Client: An aspartate in an exposed loop stands out on this target, a YopX family protein from Eubacteriales, because the starting minibinder engages both its side chain and its backbone.

The target sequence is: MREILFKAKRKNWRDLPKEEWWVEGSYHHQTDYYGESCDKHYIIDGTETDMEGYGEHYEIDLETLCQYTGLKDKNGNRIWENDIISINTYDYMEPSEDFFGKVVYCEAWACWCIQQPDNEKPIPLCECEGSYQTDRFVEGSTFDNPELFEGE

The starting binder is: SEAEALIRAFASMSPEDLRAALEEALRRQARRVEERGARPSEGVMLYELRSGRYLLMANGRPLRSISIEDGRVRIRRFRHR

Predicted complex (target, then binder):
């Protein structure tokens, strides 16, 4: 079974130490609380428990919600939606071309893609492979490294 | 163009000379950004992604990746569509 994970910054994360900004786990959209309507968004971290013994629920900044792609880079880091990655391709007989951009999900193709900073058409990750070897590296994210996508 | 001239110069350097040139270029760039308070939205910019790995951009567009690993220099193109 493929791993299904999300990460996001906690609500009001600017008021928190940097090490507490990002949380990872299951995404939960709560629309009901004891019979009354609500609209709350959480990440549930099943590896920690609150004082009542439940999984730790973190209300999140929904604009920062990222899905795990199911892929890890060469260093073993998980590759998330909106990560900025580089892809080094290696071929025996042809010049290699690298890729650099942010990871996006393309709804029309139902696949993970890389989108370059100049807003060119996204490229499916399966088309960014070398015949001999493919190395992926997480270089940052659009949330923490916006300078890599400068240009208006 | 300025970017093409820089790429040709970088490609002609030894790994040691290139590392020194890139480090100096990064220092000069950082001083200009600090003095002016902003990076130019146009022109050539250099970024260090990690030790021995650099990104050359022009007008917000990636042009080349530059790597210096195990005494080898590699300058690679980016695919655009």
């Amino acid at each position: 079974m493929r791993e299904i994970l999300f990460k996001a910054k906690r609500k009001n994360w600017r008021d928190l130490p940097k090490e507490e900004w990002w949380v990872e786990g299951s995404y939960h959209h709560q629309t009901d609380y004891y019979g009354e309507s609500c609209d709350k968004h959480y990440i549930i971290d099943g590896t920690e428990t609150d004082m009542e013994g439940y999984g730790e629920h973190y209300e999140i900044d929904l604009e920062t919600l990222c899905q795990y792609t199911g892929l890890k880079d060469k260093n073993g880091n998980r590759i998330w939606e909106n990560d900025i990655i580089s892809i080094n391709t290696y071929d025996y007989m042809e010049p290699s071309e690298d890729f650099f951009g942010k990871v996006v999900y393309c709804e029309a193709w139902a696949c993970w893609c890389i989108q370059q900073p100049d807003n060119e058409k996204p490229i499916p990750l399966c088309e960014c492979e070398g015949s001999y070897q493919t190395d992926r590296f997480v270089e940052g994210s659009t949330f923490d490294n916006p300078e890599l996508f400068e240009g208006e | 163009s300025e970017a093409e001239a820089l790429i040709r110069a970088f490609a002609s350097m030894s790994p040691e000379d290139l590392r020194a040139a890139l480090e100096e270029a990064l220092r000069r760039q950082a001083r200009r950004v600090e003095e002016r308070g902003a990076r130019p939205s146009e022109g050539v910019m250099l970024y260090e992604l990690r030790s021995g790995r650099y990104l050359l951009m022009a007008n917000g567009r990636p042009l080349r990746s530059i790597s210096i690993e195990d005494g080898r220099v590699r300058i690679r193109r980016f695919r655009h569509r």

Consultant: That is the target's D98, followed by the aromatic pair F99 and F100. Residues we discuss from 86 upward are the target's, and lower numbers are the binder's. All structures and effects here are computed by comparing predicted interfaces, and none is measured.

Client: What does R79W do, in the loop at the binder's tail?

Consultant: Predicted binding stays about the same. Like arginine, tryptophan lies against the target's E97 and F99 and keeps backbone hydrogen bonds to D98 and Q116. It also reaches I123, while the binder's R53 loses a hydrogen bond to N88. The larger ring brings no net benefit, so the starting design remains the current lead.

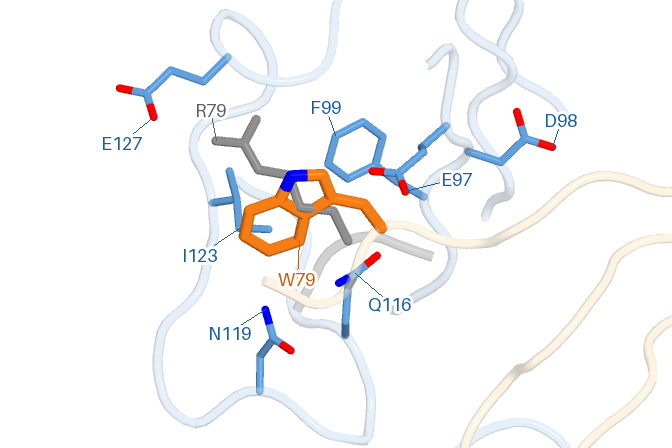
R79W is shown near the target's E97, D98, F99 and I123, with the old side chain gray, the new one orange and target residues blue. Throughout, dashed lines are the polar contacts of just the one model drawn; the text follows the consensus of the predictions, so the two can differ.

Client: And R79G at the same position?

Consultant: This substitution is predicted to boost binding. Glycine gives up the contacts with E97 and F99 but preserves the backbone bonds to D98 and Q116. The backbone seems to be what matters here, and glycine's flexibility may help it settle. R79G is carried forward.

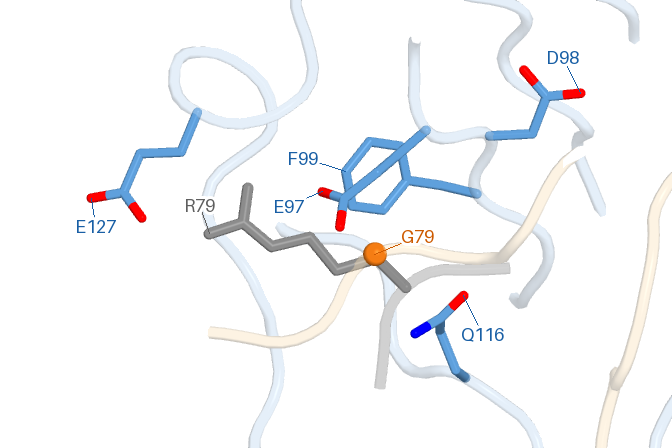
R79G is shown with the target's E97, D98, F99 and Q116.

Client: How does L49R fare, in the binder's first strand?

Consultant: It is expected to reduce affinity sharply, and the model finds no reliable binding arrangement. Leucine rests against the target's E139. Arginine might seem a natural partner for that acid, but a long, charged side chain probably fits poorly so near the hydrophobic F100. Leucine stays.

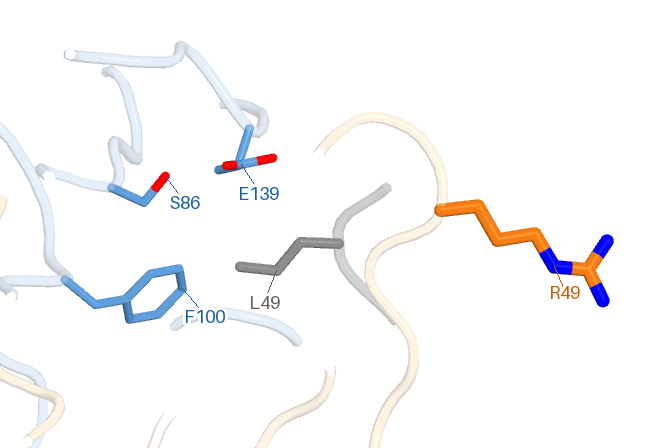
L49R, laid onto the earlier design's pose, is shown with the target's S86, F100 and E139.

Client: What about R81Y, at the binder's C-terminus?

Consultant: The modelled interaction is essentially unchanged. Arginine forms a salt bridge with the target's E97, bonds to the backbone of E127 and touches I123. Tyrosine keeps I123 and meets W109 and K121 instead. Polar contacts appear to be traded evenly for packing, and the current lead stands.

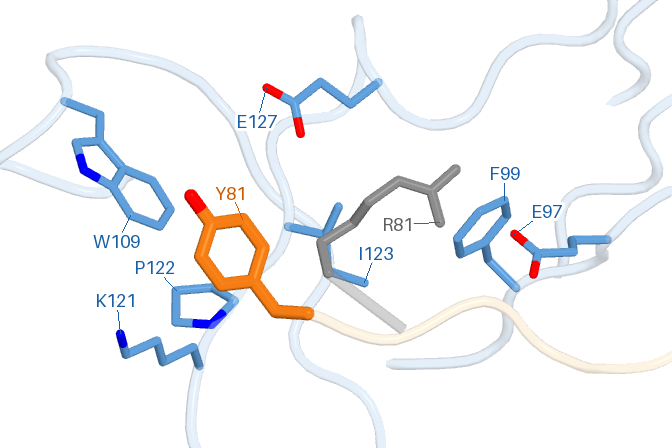
R81Y is shown with the target's E97, W109, K121, I123 and E127.

Client: Back in the first strand, what follows from R50Y?

Consultant: The modelled interaction gets much weaker, with no dependable placement of the binder. Arginine lies against the target's F137 and pairs with E139. Tyrosine cannot form that salt bridge, and its rigid ring may crowd the site, though this candidate alone cannot separate those explanations. It is dropped.

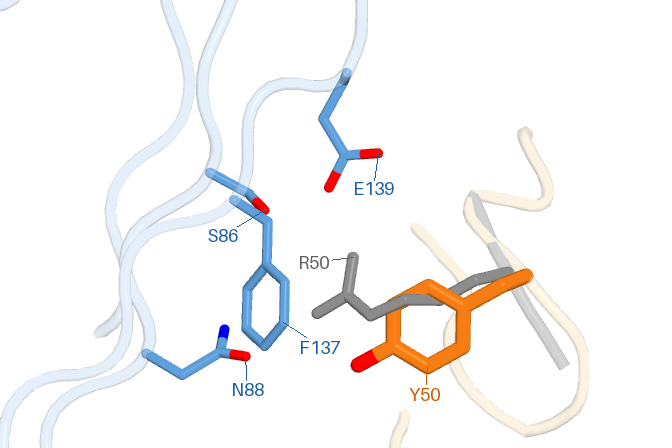
R50Y, laid onto the earlier design's pose, is shown with the target's S86, N88, F137 and E139.

Client: And R50S?

Consultant: Serine is expected to enhance affinity. It makes no consistent target contact in this candidate, but the binder's R53 takes over both F137 and the salt bridge to E139, and R74 gains contact with Y90. So position 50 needs no charge. A small residue plausibly leaves room for R53, which points to bulk as tyrosine's problem. R50S joins R79G in the current lead.

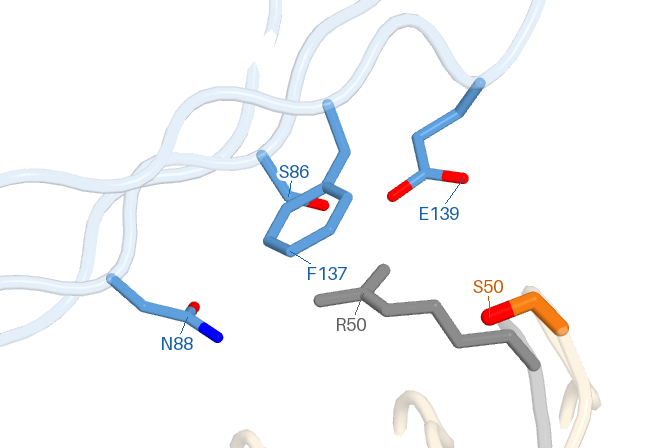
R50S is shown with the target's S86, N88, F137 and E139.

Client: What happens with M57R, in the second strand?

Consultant: It is predicted to boost binding greatly. Methionine only grazes the target's L148, whereas arginine donates hydrogen bonds to the backbone of L148 and F149 and lies against G151. Carbonyl oxygens exposed at a helix end suit a positive donor, which likely explains the gain. The binder's Y47 also engages G151 and R39 reaches E152, although R76 loses its salt bridge to D98. M57R is kept.

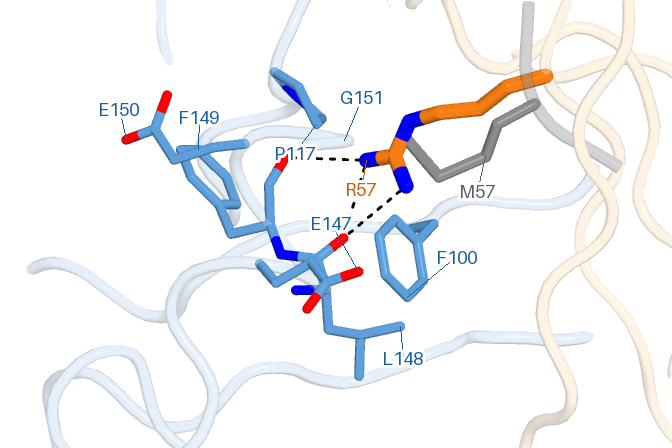
M57R is shown with the target's E147, L148, F149, E150 and G151.

Client: Does R81D make a difference at the tail?

Consultant: Hardly any to predicted affinity. In the current lead, arginine touches the target's F99 and I123. Aspartate instead meets N119 and K121 and bonds to the backbone of E120 and K121. With positive, aromatic and negative residues all comparable, this terminus appears free to find alternative partners. Arginine is retained.

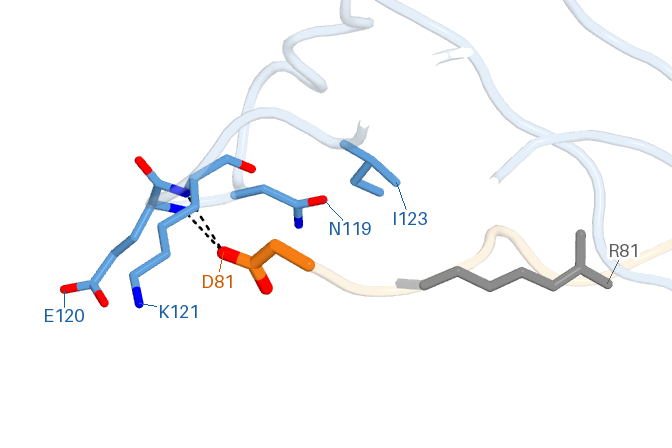
R81D, with the old binder laid onto the new pose, is shown near the target's N119, E120, K121 and I123.

Client: What about R74S, in the fourth strand?

Consultant: That is predicted to diminish binding. Arginine stretches along the target's N88 and Y90, bonds to S96 and the backbone of T89, and forms a salt bridge with D98. Serine sustains none of this. The binder's R76 regains its bridge to D98, but that apparently cannot replace the wider network, so R74 stays.

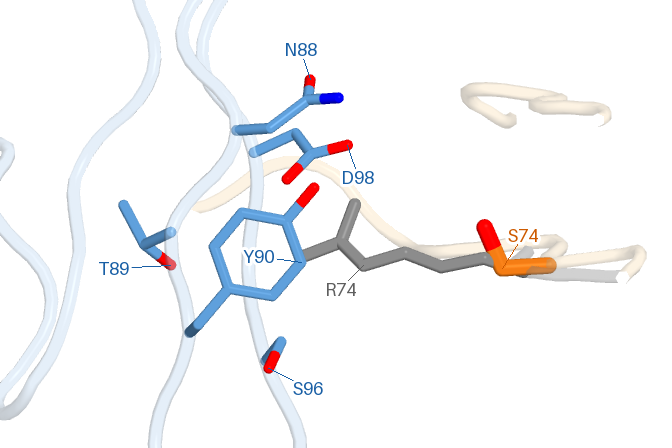
R74S is shown with the target's N88, T89, Y90, S96 and D98.

Client: How does Y47F turn out, in the first strand?

Consultant: The modelled interaction gets weaker. Tyrosine sits against the target's L148 and G151 and hydrogen-bonds to the G151 backbone. Phenylalanine loses that bond and merely brushes E147 and L148, while the binder's R39 loses E152. The hydroxyl seems to hold the ring against the target's tail, and tyrosine is kept.

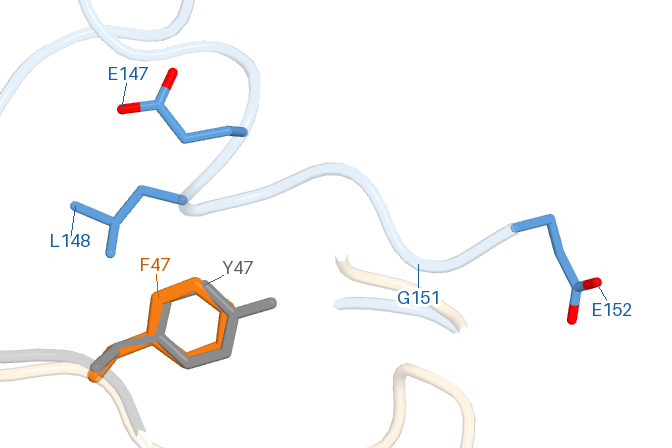
Y47F is shown with the target's E147, L148, G151 and E152.

Client: And R61K, in the third strand?

Consultant: Predicted binding holds level. Either side chain only skims the target's D118, so exchanging one positive residue for another disturbs little. A new hydrogen bond from the binder's H80 to N119 brings no clear advantage, and the current lead is unchanged.

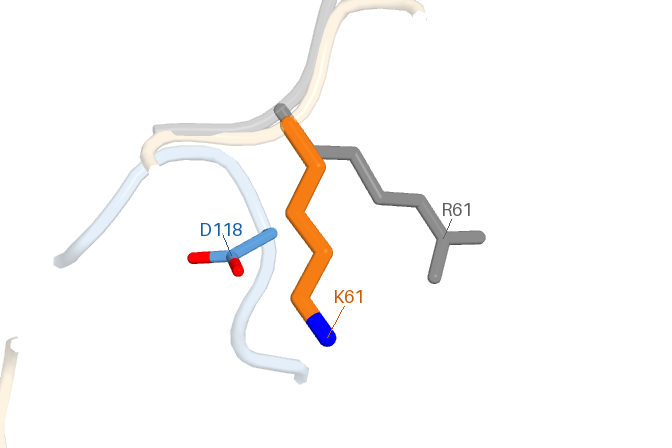
R61K is shown with the target's D118.

Client: What comes of R39Y, in a binder loop?

Consultant: Affinity is expected to remain much as it is. Arginine touches the target's E147 and E152, forming a salt bridge with E147. Tyrosine keeps only E152, and the bond from H80 to N119 appears again. That peripheral salt bridge may be worth little, perhaps because water competes for it. The substitution is not adopted.

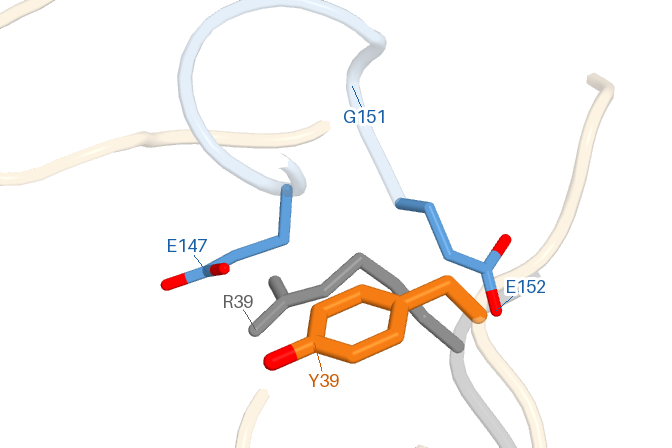
R39Y is shown with the target's E147, G151 and E152.

Client: Returning to the first strand, what does L49F do?

Consultant: It is expected to reduce affinity. Phenylalanine keeps leucine's present contacts with the target's F100 and E139 and adds L148. The binder's S51 also gains F137 and E139, while S67 loses its bond to N88. These contacts do not readily explain the decline. Since arginine also fares badly, the space may best fit a modest aliphatic residue, and leucine remains.

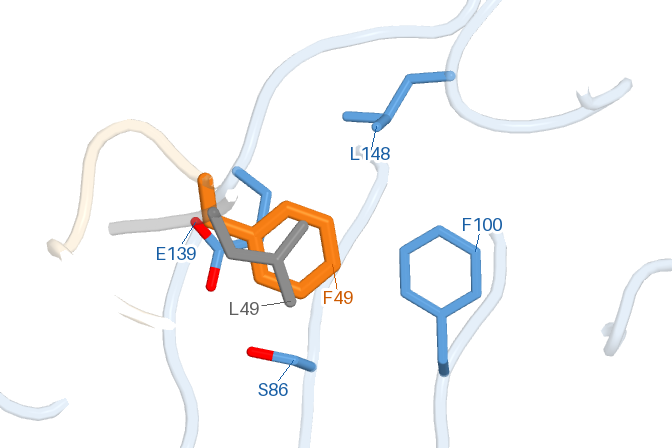
L49F is shown with the target's S86, F100, E139 and L148.

Client: What about R53Q, in the second strand?

Consultant: Glutamine is predicted to diminish binding severely. Arginine bonds to the target's S86, lies against F137 and pairs with E139, while the shorter, neutral glutamine holds no lasting contact. The binder's S67 and R74 also lose contact with N88. With serine at position 50, R53 probably anchors this patch, and it stays.

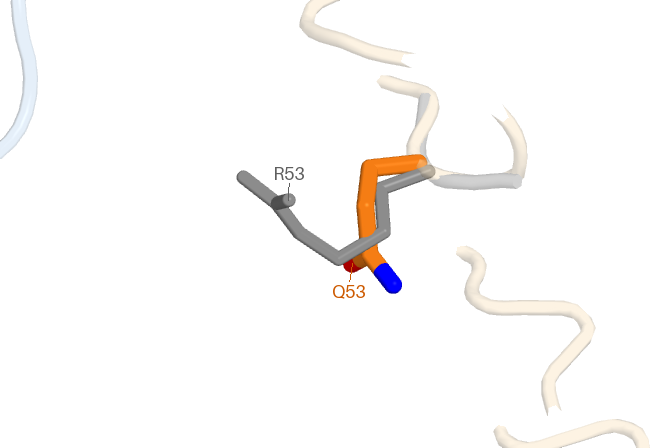
R53Q is shown with the old binder laid onto the new pose, and no target residue is close enough to draw.

Client: And R74Y, in the fourth strand?

Consultant: With tyrosine, the modelled interaction gets weaker. Arginine's network from N88 to D98 disappears, and the ring finds no stable partner, even though the binder's R76 picks up Y90 and a salt bridge to D98. Small and large neutral residues both fall short, suggesting that reach and positive hydrogen-bond donors matter together. The candidate is set aside.

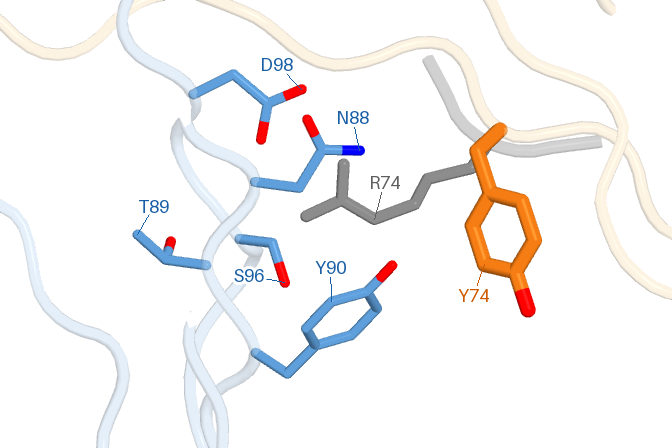
R74Y is shown with the target's N88, T89, Y90, S96 and D98.

Client: How about R77K, just past that strand?

Consultant: No real shift in binding is predicted. Both residues contact the target's D98 backbone to backbone, a hydrogen bond that lysine supplies as well as arginine does. The current lead is retained.

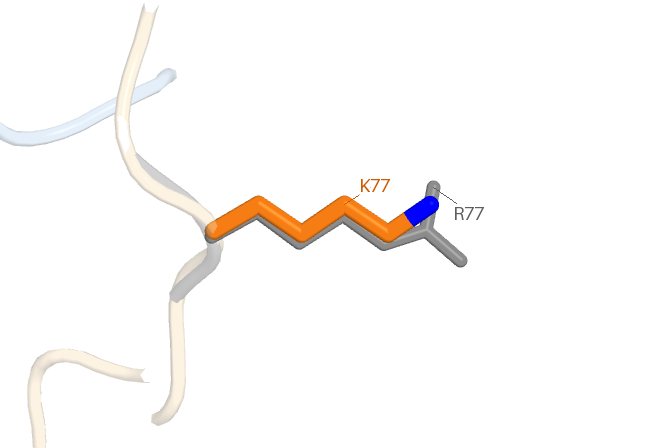
R77K is shown with no target residue close enough to draw.

Client: Which design comes out best overall?

Consultant: The one carrying R50S, M57R and R79G, which is predicted to bind far more strongly than the start, with a confidently modelled interface. In this complex, the binder's S50 also hydrogen-bonds to E139.

Its sequence is: SEAEALIRAFASMSPEDLRAALEEALRRQARRVEERGARPSEGVMLYELSSGRYLLRANGRPLRSISIEDGRVRIRRFGHR

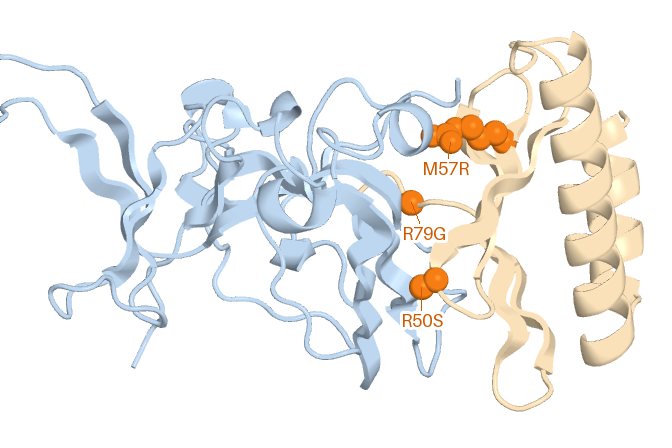
The whole final complex is shown with the target pale blue, the binder pale orange and the side chains that differ from the start as orange spheres.

Client: So what does this target want from a binder?

Consultant: The predictions favor arginines at particular polar sites: binder position 53 for the target's S86, F137 and E139, position 57 for the backbone of L148 and F149, and position 74 for the network around D98. They also favor tyrosine at 47, with its hydroxyl available to G151, and leucine at 49 beside F100. The binder's L55 and F78 cover F100 too, though no substitution tests them.

Small residues are favored at 50, apparently making room for R53, and at 79, which shares backbone bonding to D98 with position 77. Positions 39, 61, 77 and 81 tolerate the replacements tried. The predictions argue against arginine or phenylalanine at 49, an aromatic ring at 50, removing the hydroxyl at 47, and neutral replacements for the arginines at 53 and 74.